The target was a bacterial acylphosphatase.

Target sequence: MKDGNMKIRIRYRFTGYVQGVGFRFRAYHAARLLGLAGWVQNEPDGSVTVEVQGERREIDAMLEMIERGRYIGIDHVDSEKLPVDPDEYSFEIKD

Starting binder sequence: QPLRINLRAAIRFVEELLQSPILSESVRQRLRAALAVLRRLRAEAGGANTIFYDPEEERRERRNPETSIVFDVFARPASEEEEEEEAQ

Structure prediction before any mutation:
């Protein structure tokens, strides 16, 4: 078993110019291409929540893709490590 | 439910992700396969930026598992409006 195969799960909360700017779709496309599971959701307060699980390197690649979004302006990111959900295998946009 | 795929945007997105230096080889291979499918679809569509599929066309394309993955990631309902975003 290779050391780099451990799944982790992280909840991120992004604030700034993050709604209505393609954030959720960039997260969705990146996560699915990278084999990550979880979800992204707009919050009523204008923030975006991402829960994502998978290997650290792919999670980091998803974050890079989000940050590259032309109109996305992230002011602050909160993160929290969570237990992995063994029954979640895909990434969805939650409404 | 008719679908659409923005082929130009999807190709750019996969090309951009492939620039990451930290991807595993299995992920890189999956991305290269997705890119090959997208480029084939665009070539078959005469270089079109966006292509539409009715349900029968979708079922036919999805017989190829690599193409089915592309639909799972990038296909959206044709009735759904794209978010407005300026070209890069």

All structures and binding effects described here were computed, and none was measured.

Trial 1 introduced E16I, D72E, E83M and E86Q into the starting binder, the first parent sequence, and predicted binding was far weaker. In helix 1, E16 had formed salt bridges with target R26 and R68, whereas isoleucine only packed against target M65 and R68. E72 gained a salt bridge to target R32, while tail positions 83 and 86 largely let go of target F25 and Y71. Leaving the arginines without their acidic partner was a plausible cost, though it was not tested alone.

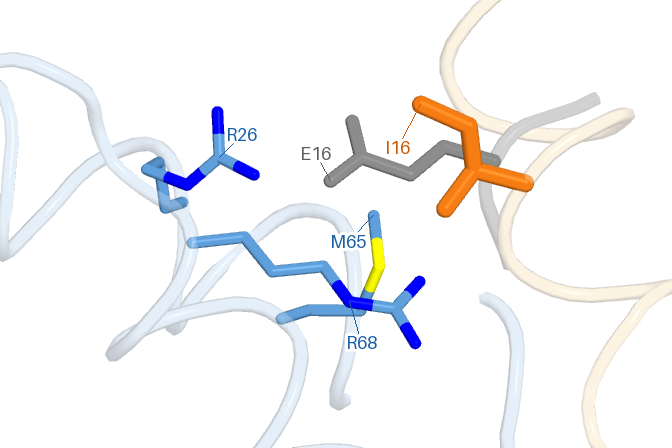
E16I beside target R26, M65 and R68, with the old side chain in gray, the new one in orange and target residues in blue. These views use one predicted model apiece and draw its polar contacts as dashes; the text counts only contacts that most of the models share.

Trial 2 combined L17G, R76E, E86K and A87E, which greatly weakened predicted binding. L17 in helix 1 had rested on target L33, L34 and M65, a hydrophobic patch that glycine had no side chain to cover. The binder shifted, and E16 lost its contacts with target M65 and R68. In the tail, position 76 left target F25, and E87 replaced position 86 against target Y71. The parent sequence was kept.

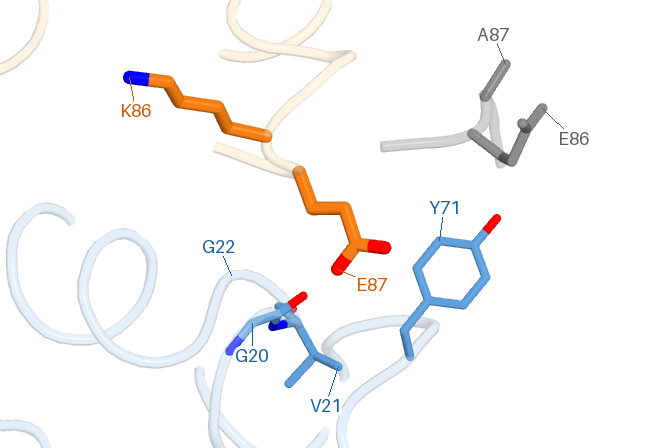
A87E and E86K near target G20, V21, G22 and Y71, with the old binder laid onto the new pose.

In trial 3, V27I, D72L and V73T left predicted binding about the same. I27 in helix 2 met target L34 and E58 as valine had. In helix 4, L72 kept the backbone hydrogen bond to target R32, and T73 reached that arginine while staying on target H29 and L33. New packing around target L33 may have offset the loss of the salt bridge from E16 to target R68. Nothing was carried forward.

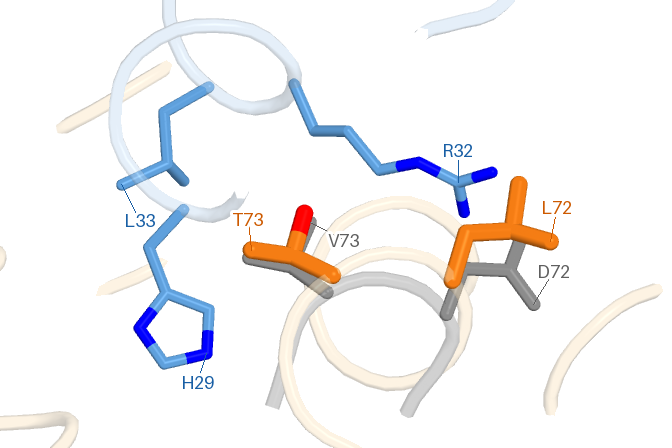
V73T and D72L beside target H29, R32 and L33.

Trial 4 tested F13Y, L17F, R30Q and A34G, and binding was predicted to be much weaker. Y13 kept the contacts of phenylalanine and added hydrogen bonds to the target backbone at R26 and A30, while F17 also reached target A30. However, Q30 lacked the arginine's hydrogen bond to the backbone of target L33, and E16 lost its salt bridge to target R68. The larger side chains may have disturbed the seating of helix 1 despite their extra contacts.

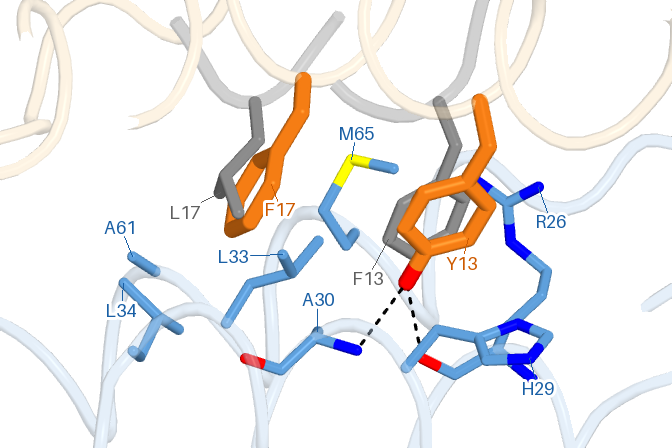
F13Y and L17F among target R26, H29, A30, L33, L34 and M65.

With N49D, I69L and E84L in trial 5, predicted binding was essentially unchanged, and the parent sequence stayed. None of these positions, in helix 4 and the loops, held the target steadily before or after substitution. E86 came away from target Y71, as it also had in trial 3, suggesting that this tail contact mattered little.

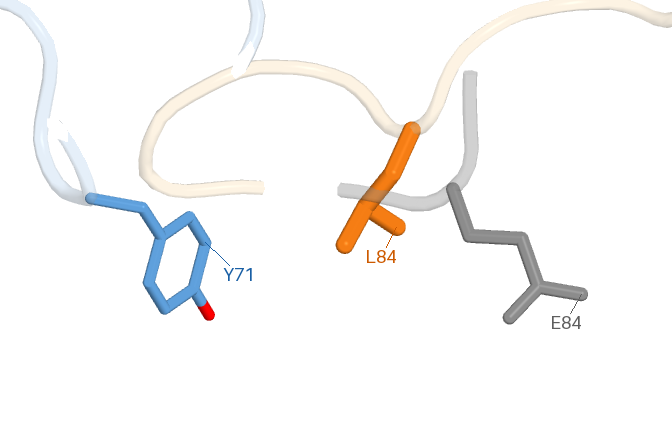
E84L shown with target Y71.

Trial 6 made L17I, S20F and E86S, giving weaker predicted binding. In the loop after helix 1, S20 had hydrogen-bonded to target E64, and phenylalanine traded that bond for packing on target A61, E64, M65 and R68. I17 no longer reached target L34, and S86 left target Y71. The added packing may have been a poor exchange for a polar partner to the target's glutamate.

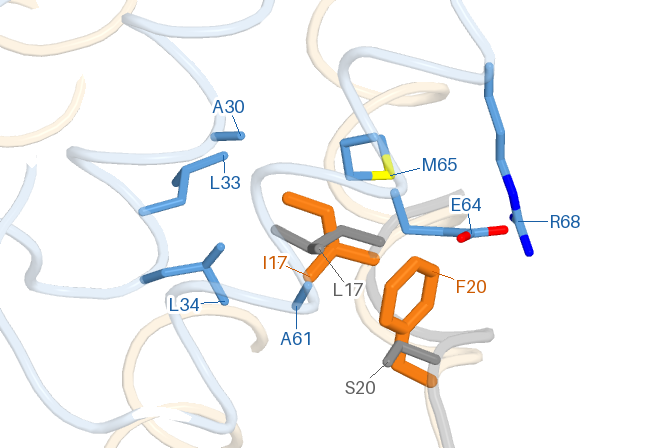
L17I and S20F with target L33, L34, A61, E64, M65 and R68.

Trial 7 combined V27I, I69L, E83S and E86D. Predicted binding was stronger, and this design became the parent sequence. I27 offered a slightly larger hydrophobic side chain to target L34 and E58, and nearby R30 of the binder gained a hydrogen bond to the backbone of target R32. L69 had no lasting contact, and positions 83 and 86 released target F25 and Y71. Since V27I and I69L had each appeared in a neutral trial, the source of the gain was unclear.

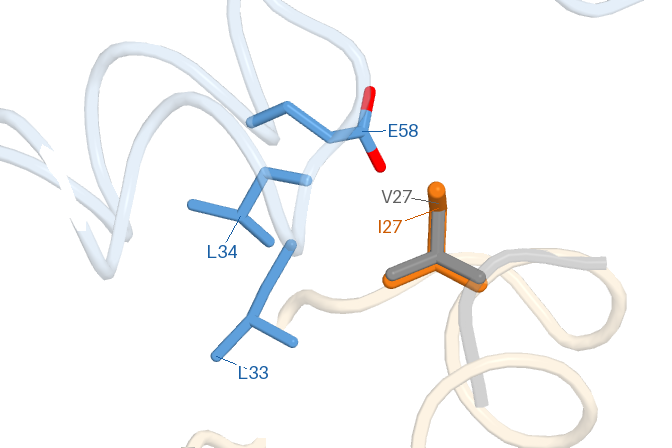
V27I beside target L33, L34 and E58.

In trial 8, L17I, V73T and D86M made no appreciable difference to predicted binding and were not retained. I17 exchanged target L33 for A30 but stayed on target L34 and M65. T73 matched the parent's valine against target H29, R32 and L33, and M86 took up target F25 as the binder's R76 left it. Side chains of similar size appeared tolerable at positions 17 and 73.

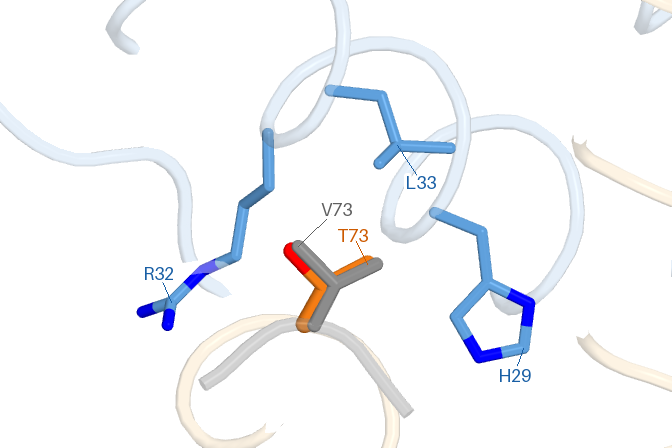
V73T with target H29, R32 and L33.

Trial 9 introduced D72Y, V73T and E84F, which strengthened predicted binding and were all carried into the parent sequence. D72 had offered only a backbone hydrogen bond to target R32. Tyrosine kept it, packed against target R32 and S90, and hydrogen-bonded to the backbone of target F91. Elsewhere, I22 gained a backbone hydrogen bond to target R57, and L69 settled onto target L33. T73 preserved the valine's contacts and F84 found no stable partner, so Y72 was the likeliest contributor, although no variant isolated it.

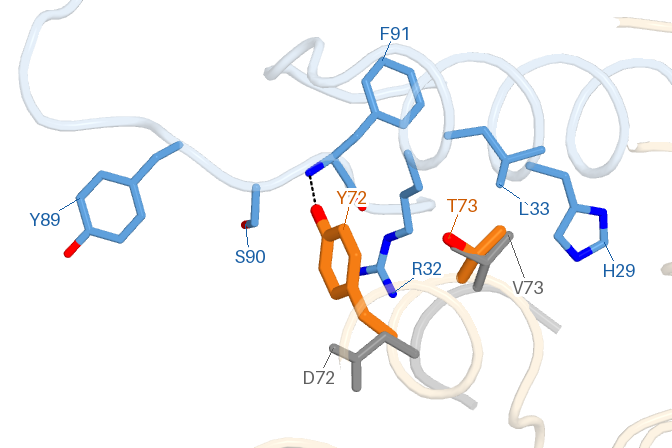
V73T and D72Y with target H29, R32, L33, Y89, S90 and F91.

After E61N, Y72Q, R76Q and F84L in trial 10, predicted binding fell below that of the new parent sequence. Q72 retained the backbone hydrogen bond to target R32 but lost the ring's packing and the bond to target F91. L84 picked up target H29, while positions 61 and 76 had little contact to lose. The result fitted the idea that tyrosine usefully bridged the target's helix and strand.

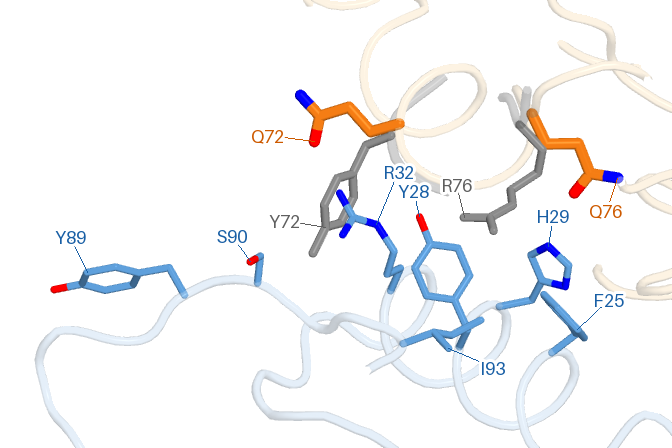
Y72Q and R76Q near target F25, Y28, H29, R32, Y89 and S90.

Trial 11 tested V14W, L17F, Y72K and T73N. Predicted binding was far weaker, and the binder could not be placed reliably, leaving its new contacts unknown. V14 and L17 had both lain against target L33, so aromatic rings at these neighboring positions on helix 1 may have overcrowded the patch. The tyrosine at 72 was removed at the same time.

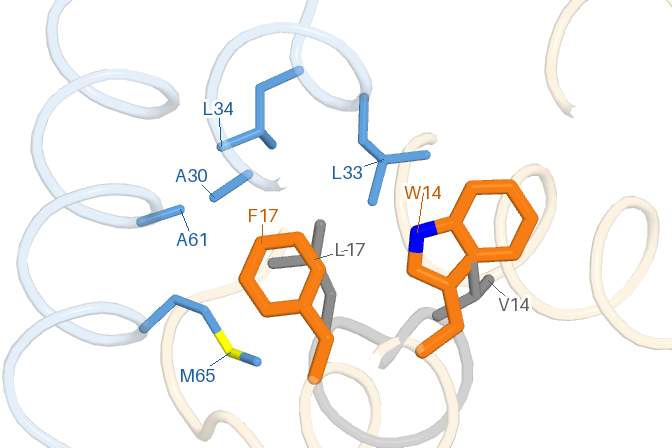
L17F and V14W with target A30, L33, L34, A61 and M65.

Trial 12 brought in S20H, I27R, L31E and Y72I, and predicted binding dropped sharply. H20 still hydrogen-bonded to target E64. R27 bonded to the backbone of target L33 and L34, but together with E31 it placed charge against leucines that had been covered by hydrophobic side chains, probably at a cost in desolvation. I72 kept only the backbone bond to target R32, and I22 slipped off target D60 and A61.

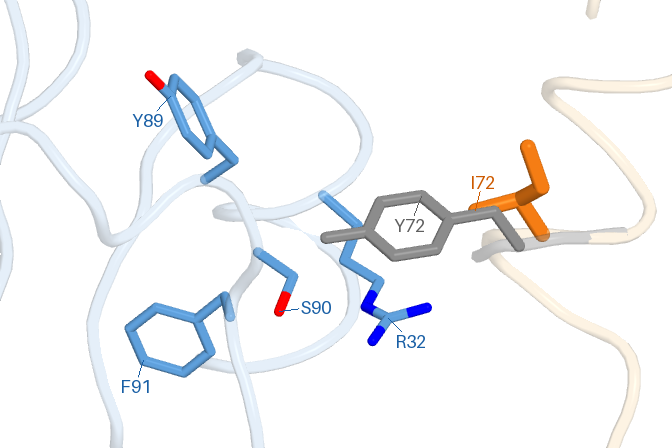
Y72I beside target R32, Y89, S90 and F91.

In trial 13, E16L, T73Q and R76E produced much weaker predicted binding, with no dependable model of the complex. Leucine could not replace the salt bridges from E16 to target R26 and R68. Glutamine may also have been too long for the space that T73 occupied among target H29, R32 and L33. R76 had only grazed target F25 and Y28.

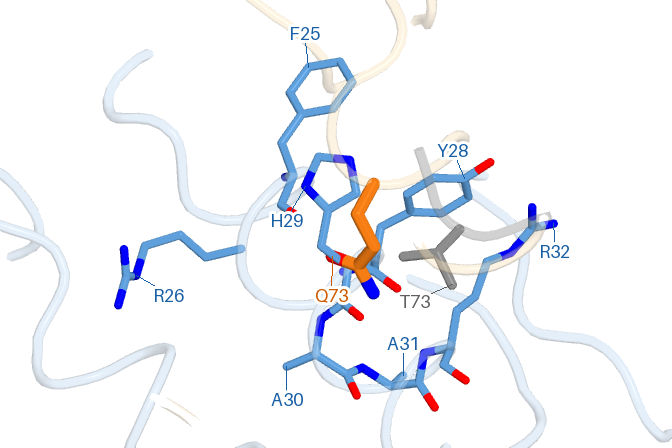
T73Q near target Y28, H29, A30 and R32, with the variant laid onto the earlier design's pose.

Trial 14 made L17F, I22L, F74A and R76G, and the variant was predicted to bind far more weakly. F74 in helix 4 had covered target H29 and L33, neither of which alanine held. L22 reproduced the contacts of isoleucine, and position 76 remained marginal. F17 again reached target A30, but V14 lost target L33 and I27 lost target E58. Removing a ring at 74 and adding one at 17 could both have spoiled the fit.

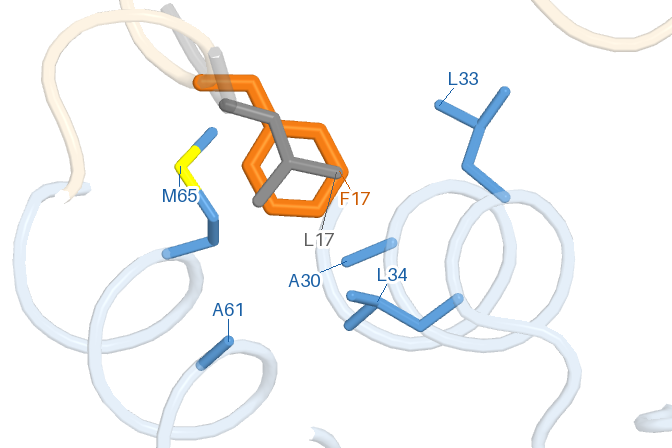
L17F among target A30, L33, L34, A61 and M65.

With E16D, L69G and F74H in trial 15, predicted binding was much weaker, and the binder's position was too uncertain to assign contacts. Aspartate kept the charge of E16 but had less reach toward target R26 and R68. L69 and F74 had both touched target L33. Glycine and histidine offered less hydrophobic surface there, and glycine may also have loosened helix 4.

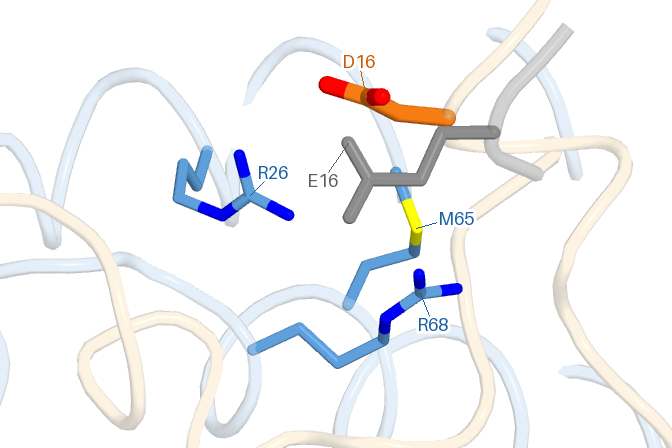
E16D beside target R26, M65 and R68, with the variant laid onto the earlier design's pose.

Trial 16 combined F13M, E16L, L17N and E80T, and a large loss of predicted binding followed. F13 had spanned target R26, H29, A30, L33 and M65, of which methionine kept only H29 and A30. L16 still touched target R68 but formed no salt bridge, and polar N17 gave up target L33 and L34. Position 80 had no stable contact in either form, so the thinner contact face of helix 1 was the probable cause.

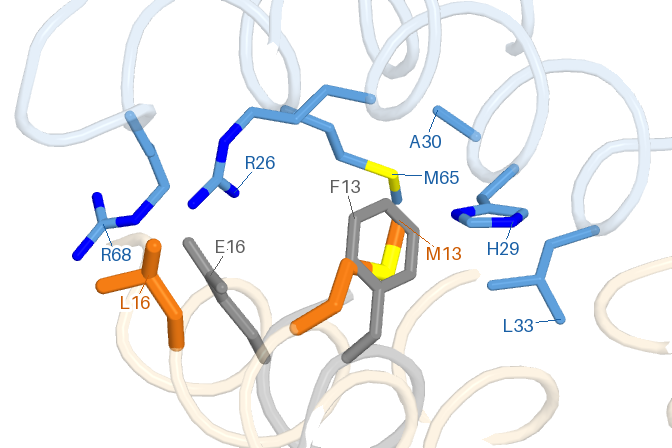
F13M and E16L with target R26, H29, A30, L33, M65 and R68.

In trial 17, E16L, L17W, F74H and F84Y weakened predicted binding greatly, and no trustworthy bound arrangement emerged. The substitutions removed the acid facing target R26 and R68, put a bulky ring where leucine had met target L33, L34 and M65, and made position 74 more polar beside target H29 and L33. Any of these could have contributed.

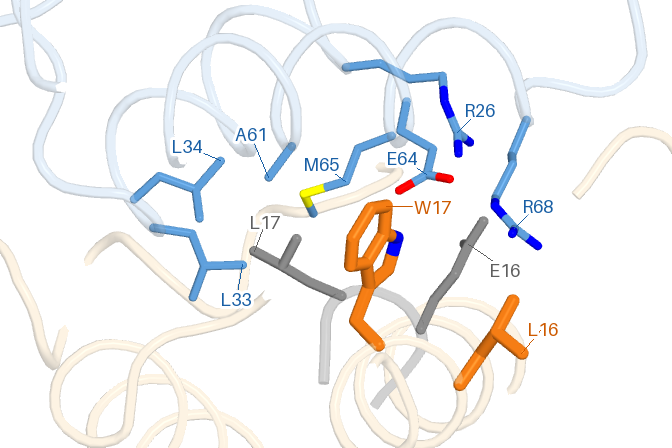
L17W and E16L with target R26, L33, L34, A61, E64, M65 and R68.

Trial 18 tested S24L, F74N, E80I and E82K. Predicted binding was far weaker, and the complex could not be modelled with confidence. In the parent sequence, loop residue S24 had lain against target R57, while E80 and E82 had no regular partners. Replacing the F74 ring over target H29 and L33 with a small amide was a likely cost, though an effect of the other substitutions could not be excluded.

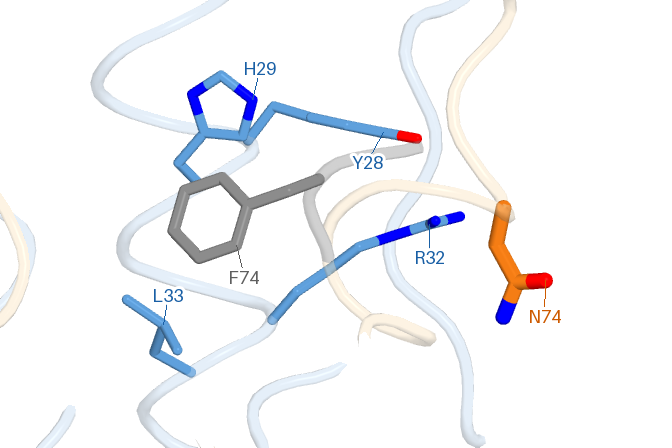
F74N near target Y28, H29, R32 and L33, with the variant laid onto the earlier design's pose.

Trial 19 introduced E16Y, I27N and F84Q, and predicted binding was weaker. Y16 stayed on target M65 but lost the salt bridges to target R26 and R68. N27 remained against target L34 and E58 and added a hydrogen bond to the latter, while position 84 stayed unengaged. The new bond apparently did not repay the lost charge pairing and the reduced hydrophobic cover of target L34.

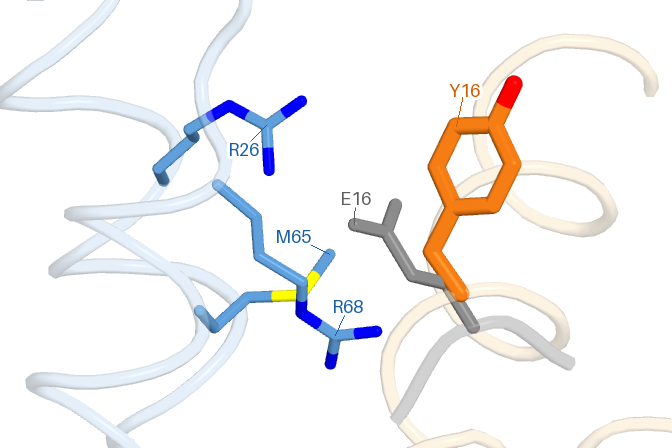
E16Y beside target R26, M65 and R68.

The best design overall was that of trial 9, carrying V27I, I69L, D72Y, V73T, E83S, E84F and E86D. It had stronger predicted binding than the starting binder and a confidently modelled interface.

Final binder sequence: QPLRINLRAAIRFVEELLQSPILSESIRQRLRAALAVLRRLRAEAGGANTIFYDPEEERRERRNPETSLVFYTFARPASEEESFEDAQ

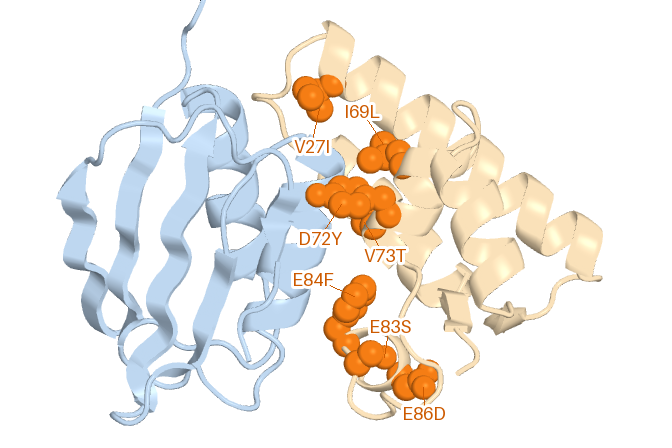
The whole final complex, with the target in pale blue, the binder in pale orange and side chains that differ from the start as orange spheres.

Substitutions always came in groups, so the preferences of single positions remained inferences. The predictions favored a close hydrophobic cover over target L33, L34 and M65 and the adjacent H29. On the binder, this meant phenylalanine at 13 and 74, leucine or possibly isoleucine at 17, and aliphatic side chains at 14, 27, 31 and 69. Valine or threonine suited position 73.

Around that patch, the predictions favored glutamate at 16 to pair with target R26 and R68, and tyrosine at 72 to lie along target R32 and reach target S90 and F91. The best design also kept S20 bonded to target E64, I22 against target D60 and A61, and R30 bonded to the backbone of target L33. Contacts from binder positions 83 to 86 appeared dispensable.

The predictions disfavored every design that replaced F13, E16 or F74, put glycine, asparagine or an aromatic ring at 17, or set charged side chains at 27 and 31 against the target's leucines. Extra contacts did not rescue such designs, which suggested preserving the hydrophobic fit and the salt bridges first and seeking gains at the edge of the interface.